The binder covers a surface of the HicB family antitoxin, from a type II toxin-antitoxin system of Bacillota, where strands and loops lie beside a helix. Small and hydrophobic side chains line this patch, with acidic residues around its edges. The binder is a helical minibinder of 69 residues that meets it with its first and third helices.

Target sequence: MKTLNDYMKMAYRMEIVEDKEEGGYVVSYPDLPGCITCGETIEAAVANAVDAKKAWIEAALEEEIEIHEPDNLEEDSGPFKLRIPRSLHR

Starting binder sequence: MSKRAKRERIRILREELEEVPNASDELREMLEDIISKIETASDKEIYRLIFKFLRKIEEHEEEQRKKNQ

This is the structural model for those sequences.
């Protein structure tokens, strides 16, 4: 059984996207659905994202929501196939 | 949570409810509860309420699918 601290140590990737319309940066965790936040600087957005991850996981543990672990490097042996692009993409 | 993040969270939840066929008064009340608490409750409590809301939506949609079978 994994705890909050165990999940906080796991390497969940962040996606950071600049918001040119309102300014600032939006950060989400692809492997933690709905765990999203923002900040005026990259530094603030990342700090806010770490806080959001903690709150998300705490709530998920309390509500018994499945918490996916980040992609395992050993999982790349699965059925990964490179799709042949259709020639019409040219 | 910043004022902008709270606004976007509420907008997303409203869109989720709009996609629910025959949404019940209970679902609407749960969303209003989240909105009323978003300024004062901890982020953990807000995520907890959101998870409860989404679970109830899934149950409602499954019930609707069974009626259409």

Every structure and every verdict on binding here is computed, and none is measured. Each round makes one swap in the best design so far.

What happens with K44P, in the binder's third helix?

Prediction: The swap is expected to reduce affinity sharply. Lys44 lies against the target's Ala55, Glu58 and Ala59 and forms a salt bridge with Glu62. With proline, the binder can no longer be placed reliably. Proline removes the charge and lacks a backbone NH for helical hydrogen bonding, so either loss could be responsible.

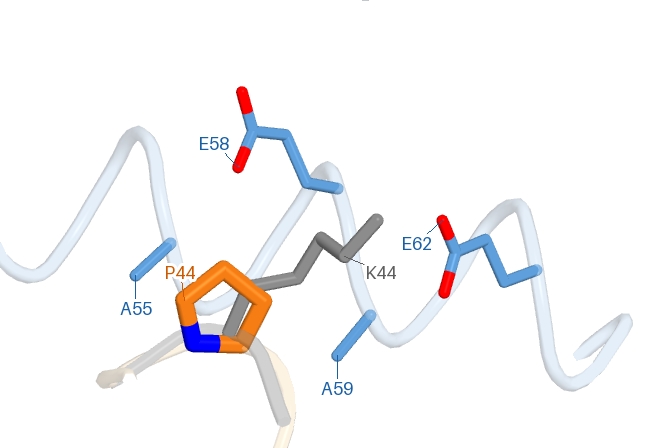
K44P is shown near target Ala55, Glu58, Ala59 and Glu62, with the old side chain gray, the new one orange and target residues blue. Dashes in these pictures mark polar contacts in a single prediction; some don't hold up in repeat predictions, and the text doesn't count them.

How does the same helix take F51Y, which adds a hydroxyl to a ring?

Prediction: It is predicted to be strongly deleterious. The binder's Phe51 nestles among target Trp56, Ala59, Ala60 and Ile65, whereas the tyrosine variant finds no convincing bound position. This hydrophobic site probably offers the hydroxyl too little room or no hydrogen-bonding partner.

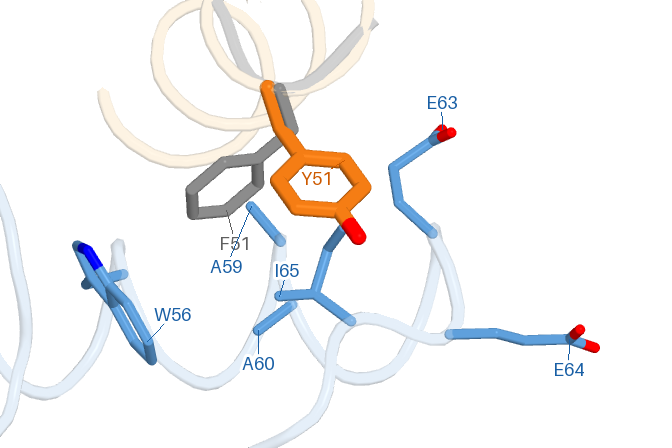
F51Y is laid onto the earlier design's pose, among target Trp56, Ala59, Ala60 and Ile65.

What does R4W do, near the start of the binder's first helix?

Prediction: The swap is predicted to be neutral, so arginine stays. Arg4 touches target Cys38, pairs with the charge of Asp19 and hydrogen-bonds to the backbone of Gly23. Tryptophan instead rests on target Val26 and Ile36, and the binder shifts. New hydrophobic contact may offset the lost polar bonds.

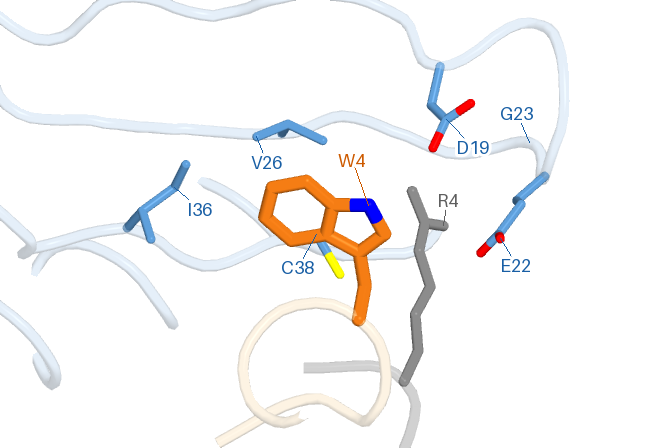
R4W appears with target Asp19, Gly23, Val26, Ile36 and Cys38.

And what of a smaller aromatic there, R4F?

Prediction: This one is expected to reduce affinity. Phenylalanine gives up arginine's contacts and only grazes target Glu22, while the binder's Lys52 loses its salt bridge to target Glu63. Unlike tryptophan, this ring seems to find nothing in return.

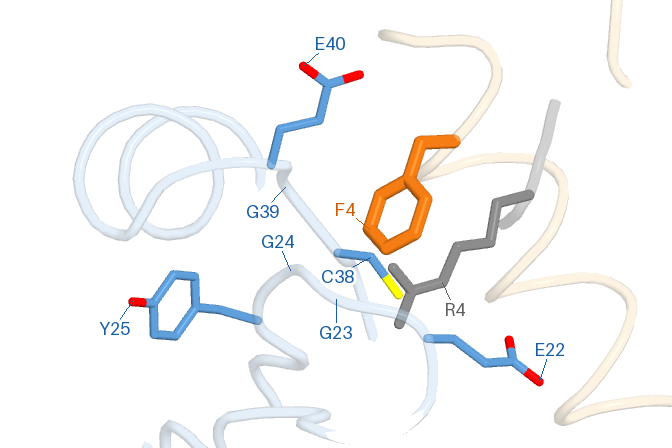
R4F is drawn beside target Glu22, Gly23, Cys38 and Glu40.

What follows from K52R, one positive residue for another in the third helix?

Prediction: The swap is expected to enhance affinity, and it joins the best design so far. Both lysine and arginine lean on target Glu63 and form a salt bridge with it, so the contacts alone do not explain the gain. Arginine's flat guanidinium group may simply meet the carboxylate with better geometry.

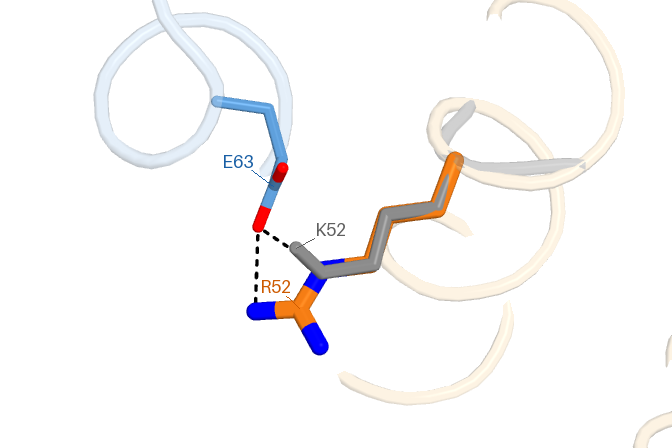
K52R is shown next to target Glu63.

How does R9L fare in the first helix?

Prediction: It is predicted to be deleterious. The binder's Arg9 donates a hydrogen bond to the backbone of target Gly34. Leucine's side chain cannot do that and settles against target Ile36, which apparently does not repay the loss.

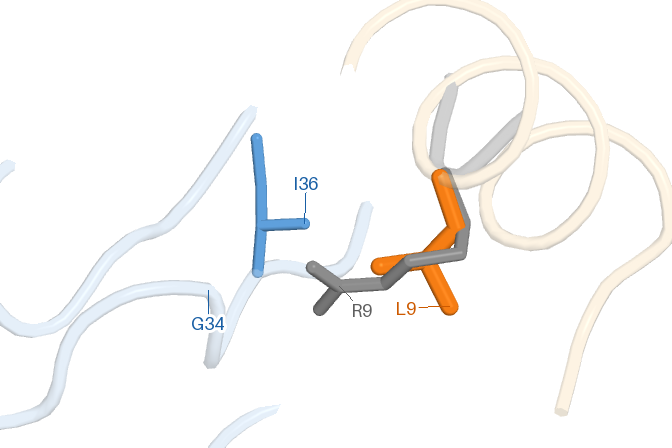
R9L is seen near target Gly34 and Ile36, with the old binder laid onto the new pose.

What is the effect of Y47A, in the third helix?

Prediction: The swap is expected to reduce affinity greatly. Tyr47 lies against Ala55 and Trp56 of the target helix, and with alanine no dependable complex emerges. A methyl group presumably leaves most of the ring's space empty.

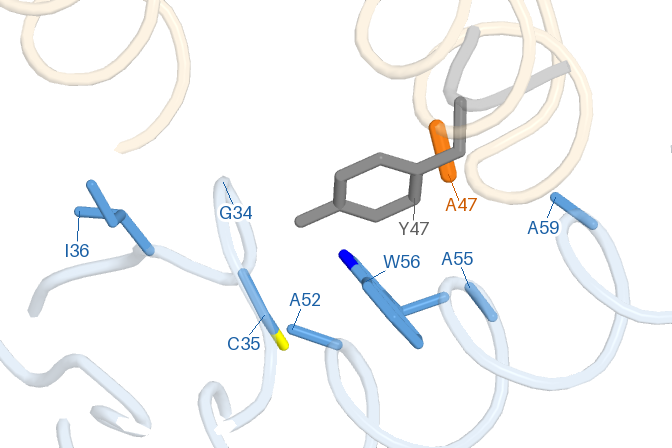
Y47A appears with target Ile36, Ala52, Ala55 and Trp56.

What about the opposite exchange in the first helix, A5Y?

Prediction: Affinity is expected to stay about the same, and alanine is kept. Ala5 only brushes target Thr37 and Cys38. Tyrosine makes fuller contact with Ile36 and Cys38, but the binder's Arg4 loses its own contact with Cys38, so the changes may cancel.

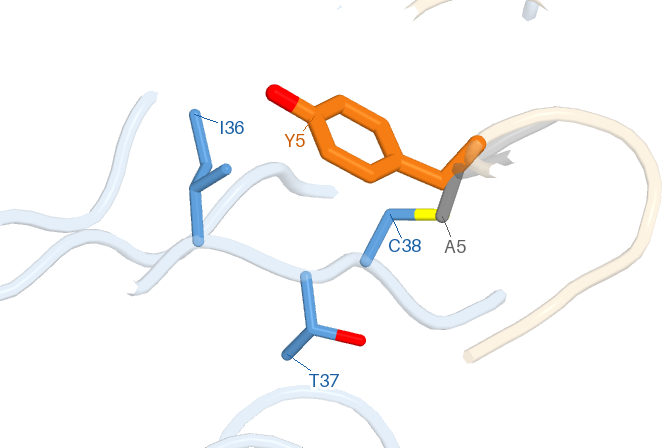
A5Y is drawn against target Ile36, Thr37 and Cys38.

How does Y47L, an aliphatic side chain for an aromatic one, turn out?

Prediction: It is predicted to be highly deleterious. Where tyrosine rests on target Ala55 and Trp56, leucine leaves the binder without a trustworthy placement. Taken with the alanine result, this suggests that hydrophobicity alone is insufficient and that the site needs tyrosine's reach or flat shape.

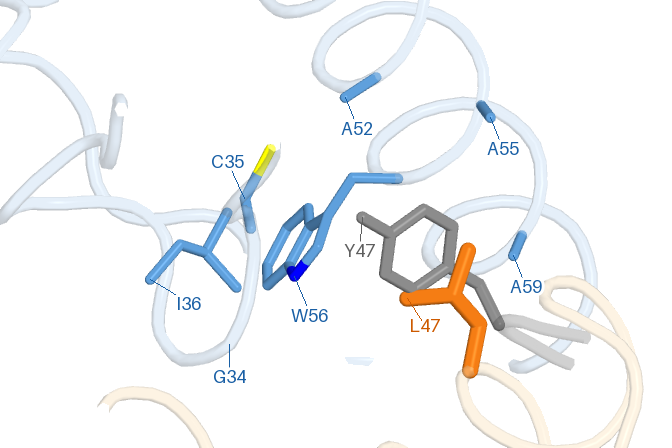
Y47L is shown among target Ile36, Ala52, Ala55 and Trp56.

What does R48F do at the neighbouring binder position?

Prediction: The swap is expected to reduce affinity markedly. In the best design so far, Arg48 touches target Ala59 and forms salt bridges with Glu62 and Glu63. Phenylalanine still reaches Ala59 and Glu63 but cannot pair with their acidic surroundings, a likely cause of the drop. The binder's Lys44 also leaves target Glu58 and Ala59, and its Arg4 leaves Cys38.

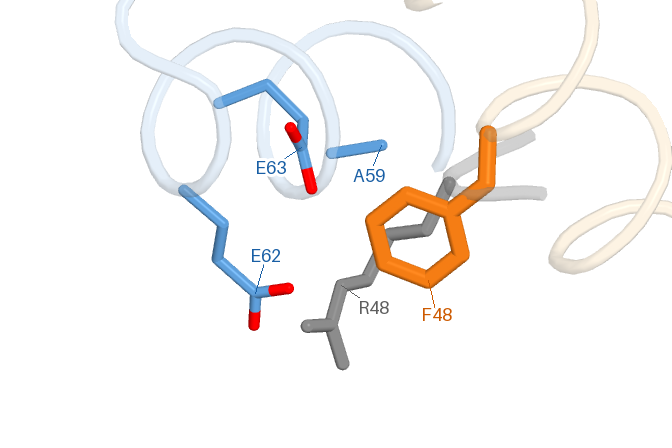
R48F appears beside target Ala59, Glu62 and Glu63.

What comes of E8L, in the first helix?

Prediction: It is predicted to be strongly beneficial, and it is carried forward with K52R. Glu8 has no lasting contact with the target, whereas leucine sits on the target's strands at Val26, Thr37 and Cys38. Covering this patch with a nonpolar side chain plausibly drives the gain, since a carboxylate is costly to strip of water.

The rest of the interface adjusts too. Binder Arg4 trades its salt bridge with target Asp19 for one with Glu40 and reaches Gly39, and binder Arg9 adds a hydrogen bond to the target backbone at Ile36. Binder Arg55 loses its salt bridge and backbone hydrogen bond to target Glu63.

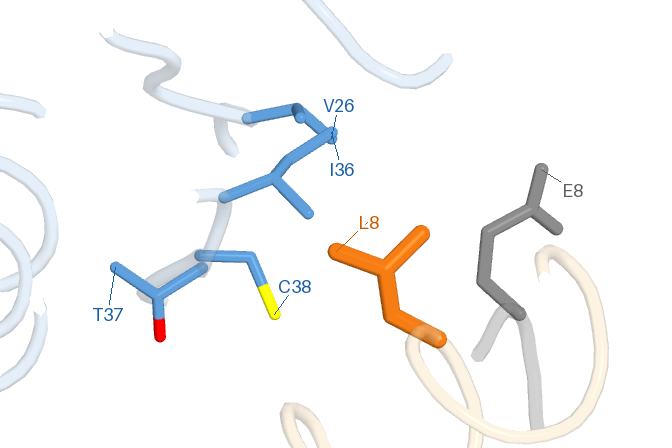
E8L is drawn with target Val26, Ile36, Thr37 and Cys38.

With Leu8 in the binder, what does R4K change?

Prediction: The swap is predicted to be neutral and is not kept. Lysine preserves the contact with target Cys38 and the hydrogen bond to Gly23, and adds one to the backbone of Glu22. It gives up Gly39 and the Glu40 salt bridge at no evident net cost.

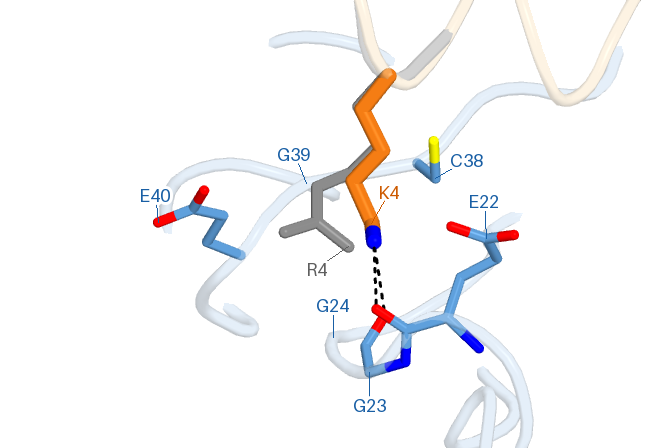
R4K is shown near target Glu22, Gly23, Cys38, Gly39 and Glu40.

How does R9L fare now that it sits next to Leu8?

Prediction: Here it is expected to reduce affinity steeply. Arg9 now hydrogen-bonds to the target backbone at Gly34 and Ile36, while leucine scarcely reaches Ile36. Binder Arg4 also loses target Gly39 and Glu40. The penalty may exceed that of the earlier round because Arg9 now does more.

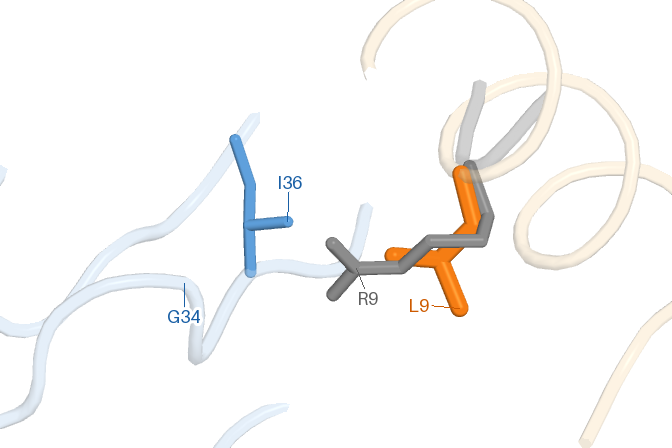
R9L appears alongside target Gly34 and Ile36.

What happens a helical turn further on, with I12W?

Prediction: The swap is predicted to be severely deleterious. The binder's Ile12 rests on target Ile36, but tryptophan lies against Pro33 and Gly34 instead. Binder Arg9 loses its hydrogen bond to Gly34, and binder Arg4 exchanges target Gly39 and Glu40 for a salt bridge with Glu22. The bulky ring seems to unseat the first helix.

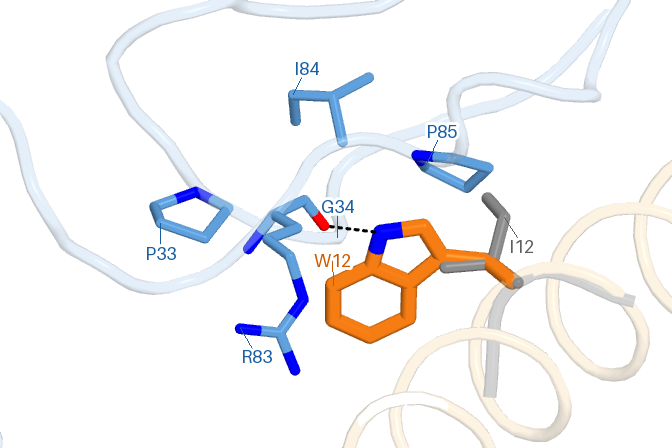
I12W is seen near target Pro33 and Gly34, with the old binder laid onto the new pose.

What does R4N, a shorter and uncharged side chain, do?

Prediction: Affinity is expected to be essentially unchanged, and arginine remains. Asparagine only skims target Cys38 and Glu40, without arginine's salt bridge or its hydrogen bond to Gly23. Those bonds therefore appear to contribute little in this design, perhaps because they compete with water.

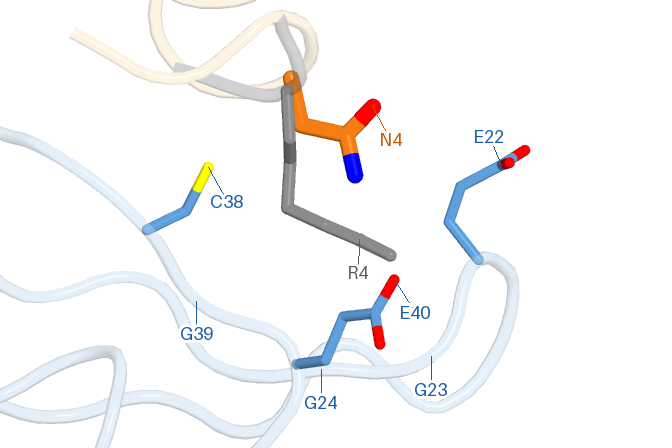
R4N is drawn beside target Gly23, Cys38, Gly39 and Glu40.

How does the first helix take I12Y?

Prediction: It is expected to reduce affinity greatly. Tyrosine meets target Gly34 in place of Ile36. Although binder Leu8 picks up Ile36, binder Arg9 again loses its bond to Gly34, and binder Arg4 loses target Gly39 and Glu40. Both aromatics disturb the same neighbours, which suggests that this position lacks room for a large ring.

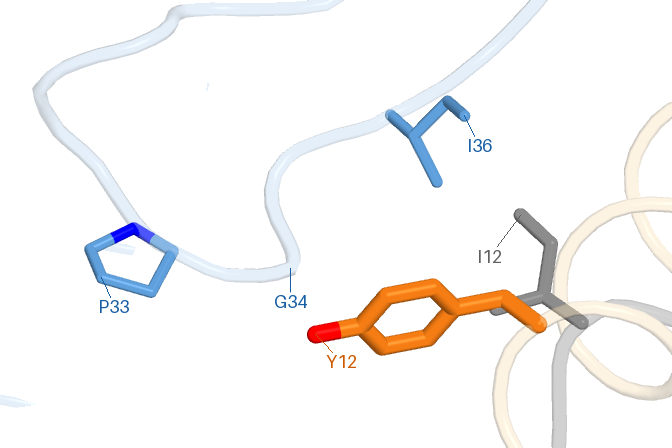
I12Y is shown with target Pro33, Gly34 and Ile36.

The best design overall carries E8L and K52R. Its interface is modelled with confidence, and it is predicted to bind far better than the starting binder.

Final binder sequence: MSKRAKRLRIRILREELEEVPNASDELREMLEDIISKIETASDKEIYRLIFRFLRKIEEHEEEQRKKNQ

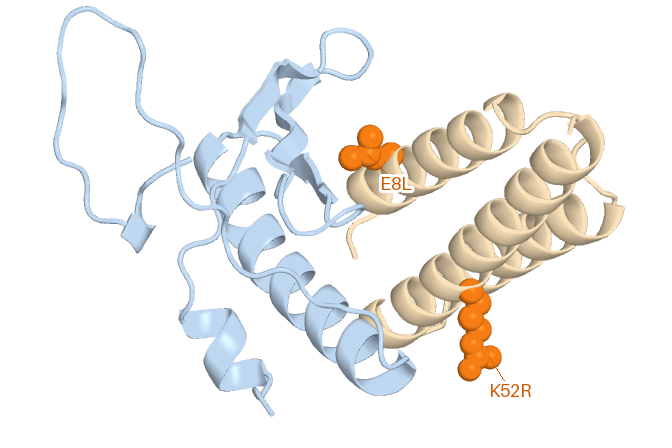
The whole final complex is shown with the target pale blue, the binder pale orange and the side chains that differ from the start as orange spheres.

So what does this target want from a binder? Over its strands, the predictions favor moderately sized hydrophobic side chains: binder Leu8 on target Val26, Thr37 and Cys38, and binder Ile12 on Ile36. Beside them they favor Arg9, which hydrogen-bonds to the target backbone. Against the target's helix, they favor the binder's aromatic Tyr47 and Phe51 around Trp56, with its positive Lys44, Arg48 and Arg52 facing Glu62 and Glu63.

Binder position 4 accepts several side chains, though phenylalanine is disfavored, and position 5 takes alanine or tyrosine. The predictions argue against proline at 44, alanine or leucine at 47, phenylalanine at 48, a ring hydroxyl at 51, leucine at 9 and large aromatics at 12.